Substitutions in a nanobody designed against an A-kinase anchor protein 7-like phosphoesterase domain

The target is the A-kinase anchor protein 7-like phosphoesterase domain-containing protein from [Myrmecia] bisecta.

Target sequence: MRPTHFLALRLSDKAGVAETIRTVQAALAQHDQLWGSAVVDAKKAHFTLLTLTLATPDAEERALQRMATLSTLGGLTLQLAGLNTLDEGKVLFLDVEQGRSQLMAFANSVQRHFRAAGWKPDFPFVPHVTIAKASQLNKSQKSQMPPFDVARLPSLTVPLVWIGELHLCKMSQERAPQLGFRHALVTAVWP

Starting nanobody, numbered sequentially along the chain: QVQLVESGGGSVQAGGSLRLSCAASGSTDSITAMAWFRQAPGKGREGVAVISSSKSYADAVKGRFTISQDNAKNTLYLQMNSLKPEDTAMYYCAAVDTDLDDKEAFHSAYWAYWGQGTQVTVSS

Computed backbone of the complex, before any changes:
């Protein structure tokens, strides 16, 4: 079954994040036209902690109730810095330096919490803020896509960001230019 | 929280040996695996050796490098023999508290804790 929702730490309102992503995306497009076509919407920057299939409003409500029982932790202070890849070079992302271990520990605890309630999470959590991905392209384009070398891109650092909210987000089925988070229910269940 | 501090780097001629150390401190009870990664200038950070319930090595270092661990002192080692100029890199110690499969273990993105690195330079 396809996921319908995900738990996210949203970065869209954090100073400098979208700007940093767009700077990298512009540099990427200068180096490779296919990768330039593979960029994602920088205004939707986030970390996905796990995906969920919530087929009914009752399932959504149970997921929100499960979120409300998460252990309280302090907020996360993160420095988004560095570029890395996943999926054999097919996903380019902005990495995490400061706060990496705290973010991973929190994400893993959320996944364990939901697994205990019967939801099967994606494992393992990898901190990544997507910049570009080959799945944005059609099959013909993907077959021609060279591996990307992150050393060809500028090394940028986003200022420290503070994250104090965990969001349950509903996936959009709109076309790519209009794909967006559907805000099902936004709950600040933040450590 | 876990802190990792590498030491033992330096310069050596090809064919020489070095032993790297990584001291782990803090909340080490939950650590399930440790590893050495390396990064040459202009390249990505690559896995060198991983220790968990077993030991695994990158093809480029098999038979030359040995990873080991002193659990009583939370110290990770990398014995590097028959060093080559292409082994020149910044070497990083890494640790993780989740289970990783073989493919994940050699990819830097899956590791939670990192040291600052120690430089190894191998001259011809």
């Amino acid at each position: 079954m396809r996921p319908t929702h995900f738990l996210a730490l949203r970065l869209s309102d954090k100073a400098g994040v979208a700007e940093t992503i767009r700077t990298v995306q512009a540099a990427l497009a200068q180096h490779d036209q296919l990768w330039g076509s593979a960029v994602v919407d920088a205004k939707k920057a986030h970390f996905t902690l796990l995906t969920l299939t919530l087929a009914t409003p009752d399932a959504e409500e149970r997921a929100l109730q499960r979120m409300a029982t998460l252990s309280t932790l302090g907020g996360l202070t993160l420095q988004l810095a560095g570029l890395n890849t996943l999926d054999e070079g097919k996903v380019l992302f902005l990495d995490v330096e400061q706060g990496r271990s705290q973010l991973m520990a929190f994400a893993n605890s959320v996944q364990r919490h939901f697994r205990a309630a019967g939801w099967k999470p994606d494992f393992p959590f990898v901190p990544h803020v997507t910049i570009a991905k080959a799945s944005q392209l059609n099959k013909s384009q993907k077959s021609q896509m060279p591996p990307f070398d992150v050393a060809r891109l500028p090394s940028l650092t986003v200022p420290l960001v503070w994250i104090g909210e965990l969001h349950l987000c509903k996936m959009s089925q709109e076309r790519a230019p209009q794909l967006g988070f559907r805000h099902a229910l936004v709950t600040a269940v933040w450590p | 929280q876990v802190q990792l501090v590498e030491s033992g780097g330096g310069s050596v001629q090809a064919g020489g040996s070095l032993r790297l150390s990584c001291a782990a401190s803090g909340s080490t009870d939950s650590i399930t695996a440790m590893a050495w990664f390396r990064q040459a200038p202009g390249k990505g950070r690559e896995g060198v050796a991983v220790i968990s319930s077993s030991k695994s090595y990158a093809d480029a270092v098999k038979g030359r490098f040995t990873i080991s661990q002193d659990n009583a002192k939370n110290t990770l080692y990398l014995q590097m023999n028959s060093l080559k100029p292409e082994d020149t890199a910044m070497y990083y110690c890494a640790a993780v508290d989740t289970d990783l499969d073989d493919k994940e273990a050699f990819h830097s993105a899956y590791w939670a804790y990192w040291g600052q690195g120690t430089q190894v330079t191998v001259s011809s």

All structures and effects on binding are computed rather than measured, and reflect a model's assessment of each predicted interface.

The E104Q variant is expected to be a stronger binder than the starting design, and becomes the reference. Both side chains at this CDR3 position only graze target P124, so no new contact accounts for the gain. Glutamine keeps the length of glutamate without its charge, which may be easier to accommodate beside a nonpolar proline.

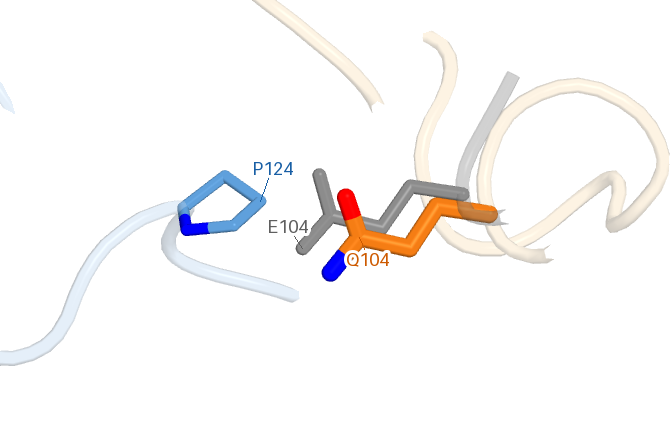
E104Q beside target P124, with the old side chain in gray, the new one in orange and the target in blue. Throughout, dashed lines are the polar contacts of just the one model drawn; the description keeps to bonds found in a majority of the models.

With H107Y, predicted binding is much weaker, and the substitution is dropped. In the reference, binder H107 forms a hydrogen bond with the backbone of target T85, on a strand. The variant cannot be placed reliably on the target. Tyrosine is longer and carries its polar group at the tip, so it probably cannot reproduce the bond made by the compact histidine ring.

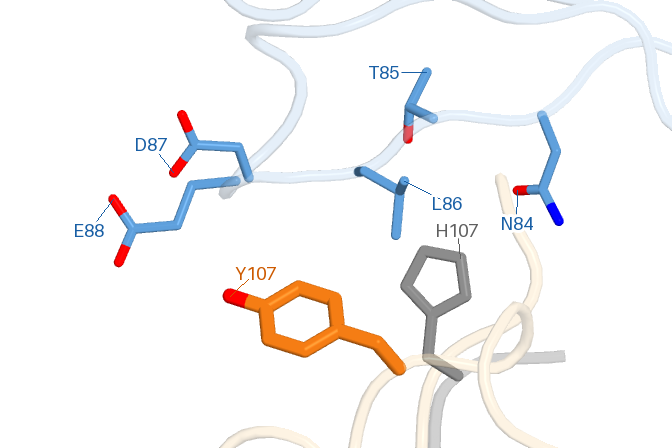
H107Y with target N84, T85, L86, D87 and E88.

D102E/W111Y is predicted to be advantageous, and this variant becomes the reference. Neither acidic residue at binder position 102 has a persistent target contact. At position 111, tyrosine retains the backbone hydrogen bond that tryptophan makes to R100, in a target helix. The contacts do not explain the improvement, and neither substitution can be credited alone.

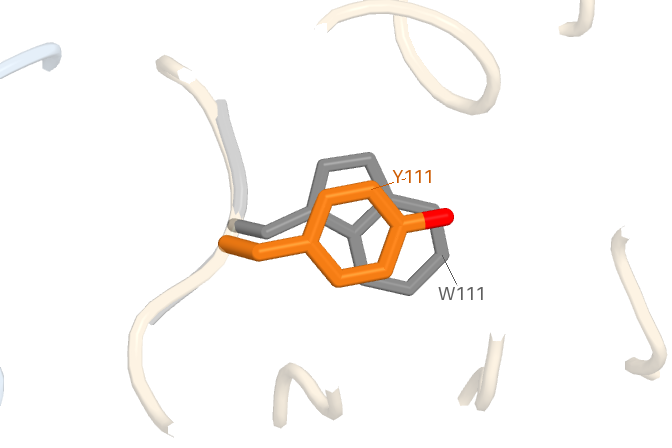
W111Y, with no target residue near enough to be shown.

Y110L is predicted to be severely damaging and is not retained. Binder Y110 lies against target loop residues P124 and V126, whereas the leucine variant has no dependable binding mode. Leucine is hydrophobic but shorter and branched, which suggests that this surface needs the reach or flat face of the tyrosine ring.

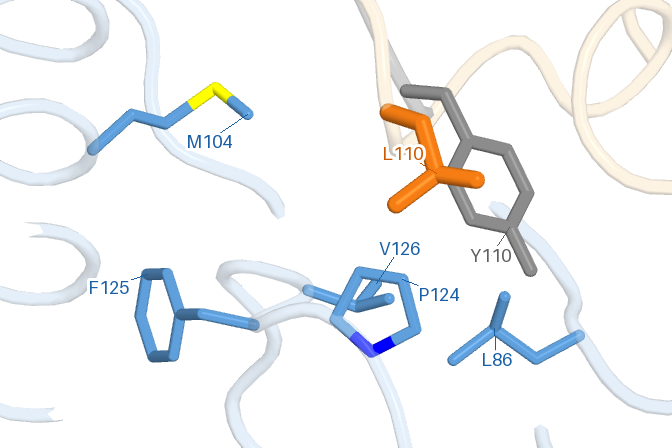
Y110L with target L86, M104, P124, F125 and V126.

The L100K/Y110W variant is expected to be a far weaker binder, leaving the reference unchanged. Binder L100 originally brushes target P124, while Y110 rests on P124 and V126; after substitution, the model finds no convincing arrangement of the complex. Tryptophan may be too bulky for the space tyrosine fills, and lysine brings a charge toward a nonpolar patch. Either could be responsible.

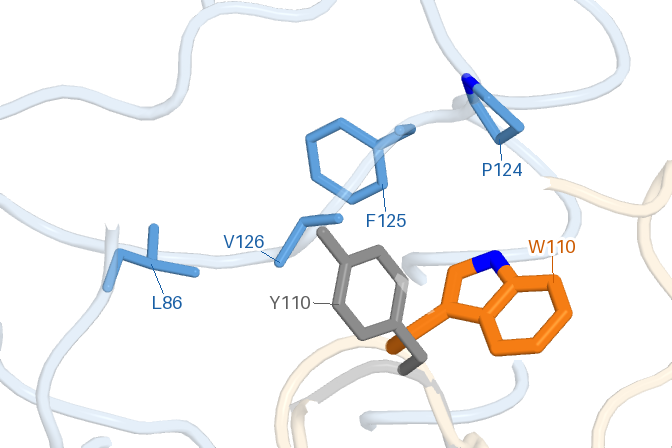
Y110W with target L86, P124, F125 and V126.

For D97Q/S108N, predicted binding is stronger, and both substitutions enter the reference. Binder position 97 has no stable target contact as aspartate or glutamine. At binder position 108, serine and asparagine each form a hydrogen bond with target strand residue N84. An amide can both donate and accept, and may pair better with N84, although removal of the charge at position 97 could also contribute.

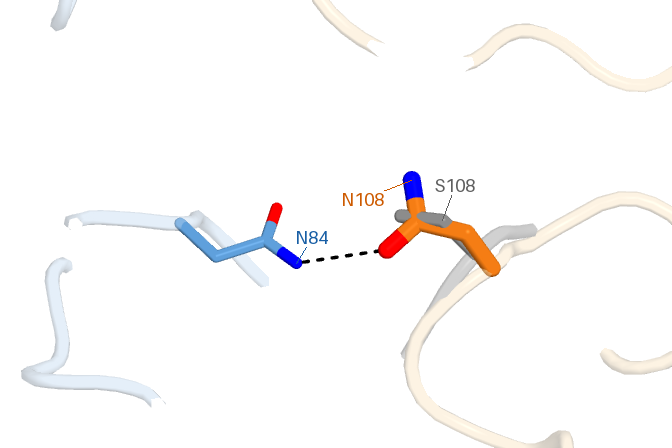
S108N with target N84.

D99N/Y111M is predicted to be damaging, so the reference stands. Binder residue 99 remains in marginal contact with target P124, and M111 keeps the backbone hydrogen bond to target R100. These unchanged contacts leave the loss unexplained. The aspartate or the aromatic ring might help to shape CDR3, but the result does show that removing a negative charge is no guarantee of a better prediction.

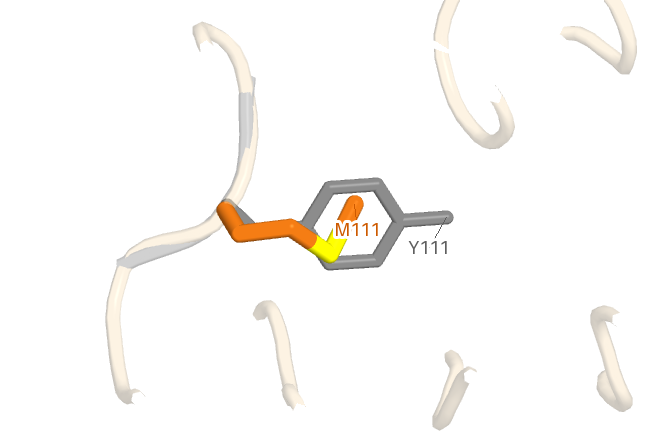
Y111M, with no target residue within drawing range.

The pair T32K/D101S is predicted to be tolerated, with no appreciable gain, and is not carried forward. Binder position 32 in CDR1 and position 101 in CDR3 lack consistent contacts with the target both before and after substitution. This plausibly explains why the change in charge has so little effect.

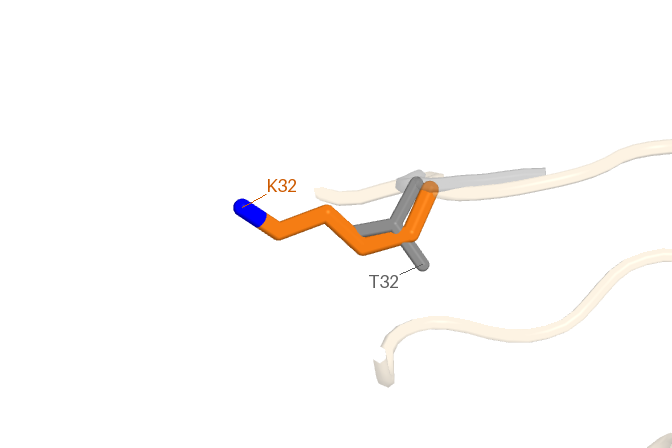
T32K, with no target residue close enough to appear.

H107F/Y110M is expected to give a much weaker binder and is discarded. In the current reference, binder H107 bonds to the target T85 backbone and also leans on L86, while Y110 covers L86 and V126. F107 keeps the L86 contact but has no polar side-chain atom to make the hydrogen bond, and M110 retains only V126. Elsewhere, binder L100 loses its packing against target P124, and binder T98 gains a hydrogen bond to the target's N108. The new bond apparently cannot offset the losses, which cannot be apportioned between the two substitutions.

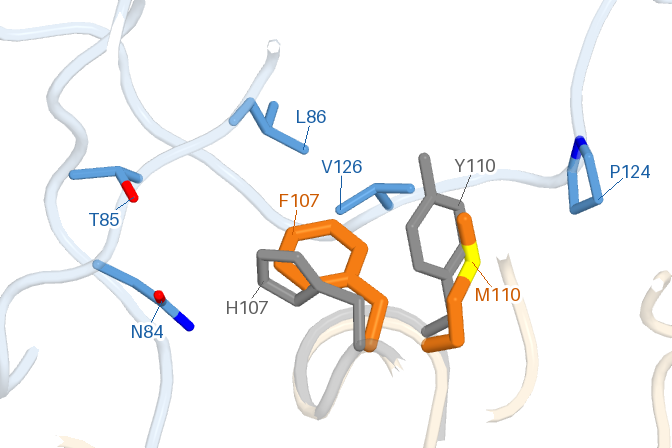
H107F/Y110M with target N84, T85, L86, P124 and V126.

With T28I, predicted binding is essentially unchanged, and the reference keeps threonine. Neither residue at this CDR1 position engages the target steadily, so the added hydrophobic surface probably has no partner.

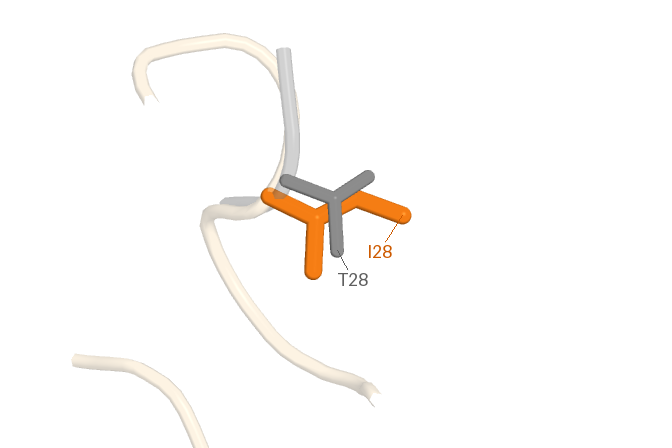
T28I, with no target residue near enough to be drawn.

A109F/Y113H is predicted to be highly damaging and is rejected. In the reference, the backbone of binder A109 forms a hydrogen bond with target R100, and binder Y113 rests against the neighboring helix residue, target S101. No reliable placement is obtained for the variant. A backbone bond requires close approach, which a phenyl ring in place of a methyl group could obstruct. The smaller histidine may also cover target S101 less well.

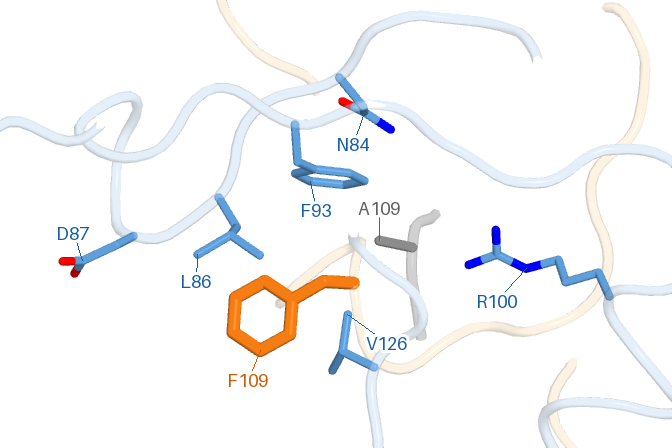
A109F with target N84, L86, D87, F93, R100 and V126.

D101S alone is predicted to be tolerated but brings no clear benefit, and the reference is unchanged. Binder residue 101 again makes no lasting target contact in either form. Together with T32K/D101S, this suggests that both substitutions are close to neutral, rather than having opposing effects that cancel.

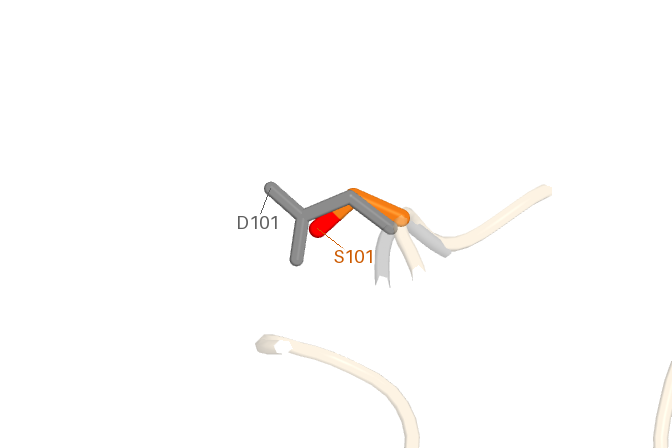
D101S, with no target residue in range of the close-up.

Predicted binding is far weaker for K103R/Y110R, which is not adopted. Binder K103 forms a salt bridge with target loop residue E88, and Y110 sits on L86 and V126; the variant's position on the target is too uncertain to assign contacts. Arginine could in principle preserve the salt bridge, whereas at position 110 it places a charge against hydrophobic side chains. Given the Y110L result, loss of tyrosine is the likelier cause, though K103R is not tested separately.

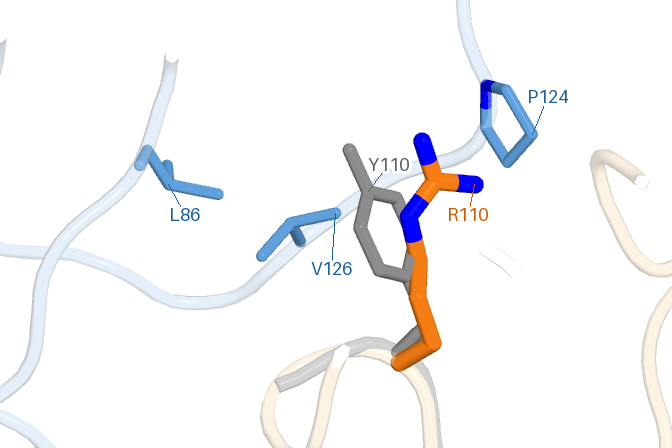
Y110R with target L86, P124 and V126.

The N108Q/Y113W variant is expected to be a markedly weaker binder and is set aside. The hydrogen bond from binder N108 to target N84 gives way to a glancing contact, while W113 still lies against target S101. Serine and asparagine both make the N84 bond, so the longer glutamine may carry its amide out of position. A penalty from the bulkier tryptophan cannot be excluded.

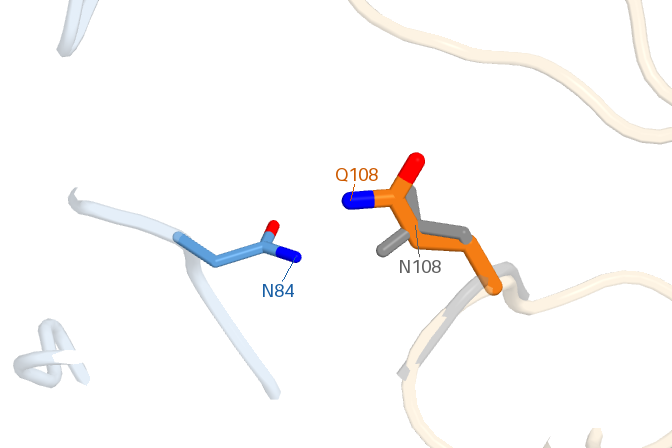
N108Q with target N84.

L100F/Y110N is predicted to be strongly damaging, and the reference is retained. Binder L100 packs against target P124 and Y110 against L86 and V126, but the variant yields no trustworthy complex. The small, polar asparagine is poorly suited to covering this hydrophobic surface. Phenylalanine at position 100 evidently does not compensate, and its own effect is unresolved.

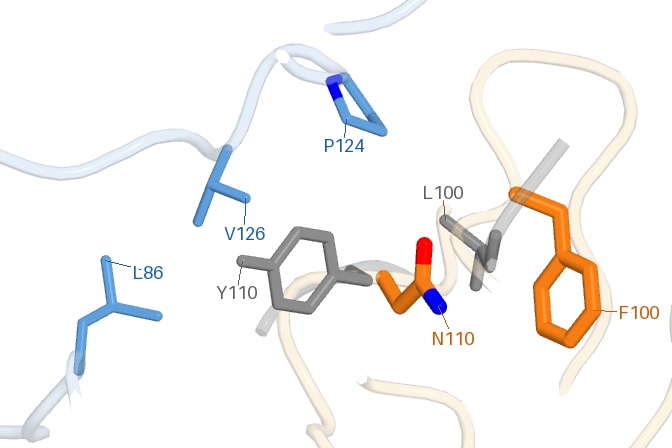
L100F/Y110N laid onto the reference pose, with target L86, P124 and V126.

The best design overall carries D97Q/D102E/E104Q/S108N/W111Y, all in CDR3. Its predicted binding is much stronger than that of the starting nanobody, and its modelled interface is of moderate confidence.

Final sequence: QVQLVESGGGSVQAGGSLRLSCAASGSTDSITAMAWFRQAPGKGREGVAVISSSKSYADAVKGRFTISQDNAKNTLYLQMNSLKPEDTAMYYCAAVQTDLDEKQAFHNAYYAYWGQGTQVTVSS

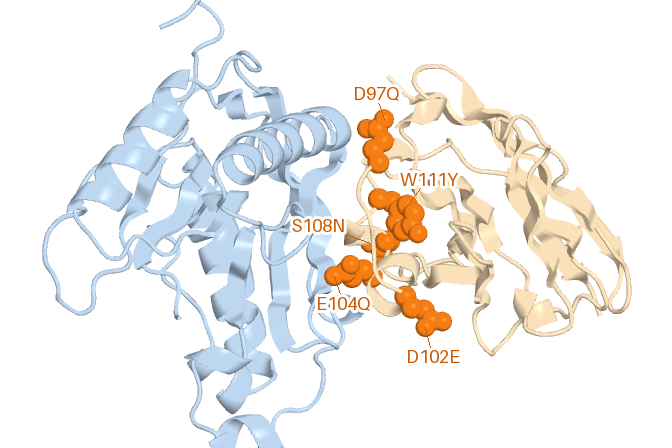
The final complex, with the target in pale blue, the binder in pale orange and side chains that differ from the start as orange spheres.

The predictions favor a binder whose CDR3 combines well-fitted hydrogen bonds with nonpolar packing. The clearest preferences are for histidine at position 107, bonding to the target T85 backbone, and tyrosine at 110, covering target L86 and V126. A single substitution at either position is enough to weaken predicted binding sharply. A short polar side chain at binder position 108 suits target N84, with asparagine present in the best design.

The remaining contacts are supported less directly. Binder K103 supplies a positive charge for target E88, while L100 and the uncharged Q104 lie against P124. Along the target helix, binder A109 and Y111 make backbone hydrogen bonds to R100, A112 meets M104, and Y113 meets S101. Paired substitutions suggest keeping position 109 small and position 111 aromatic.

The predictions argue against replacing H107 or Y110, even with other aromatic or hydrophobic residues, and more tentatively against lengthening residue 108 or resizing Y113. The changes tried at binder positions 28, 32 and 101 make little difference. The predicted gains come from modest substitutions that leave the existing hydrogen bonds and salt bridge intact.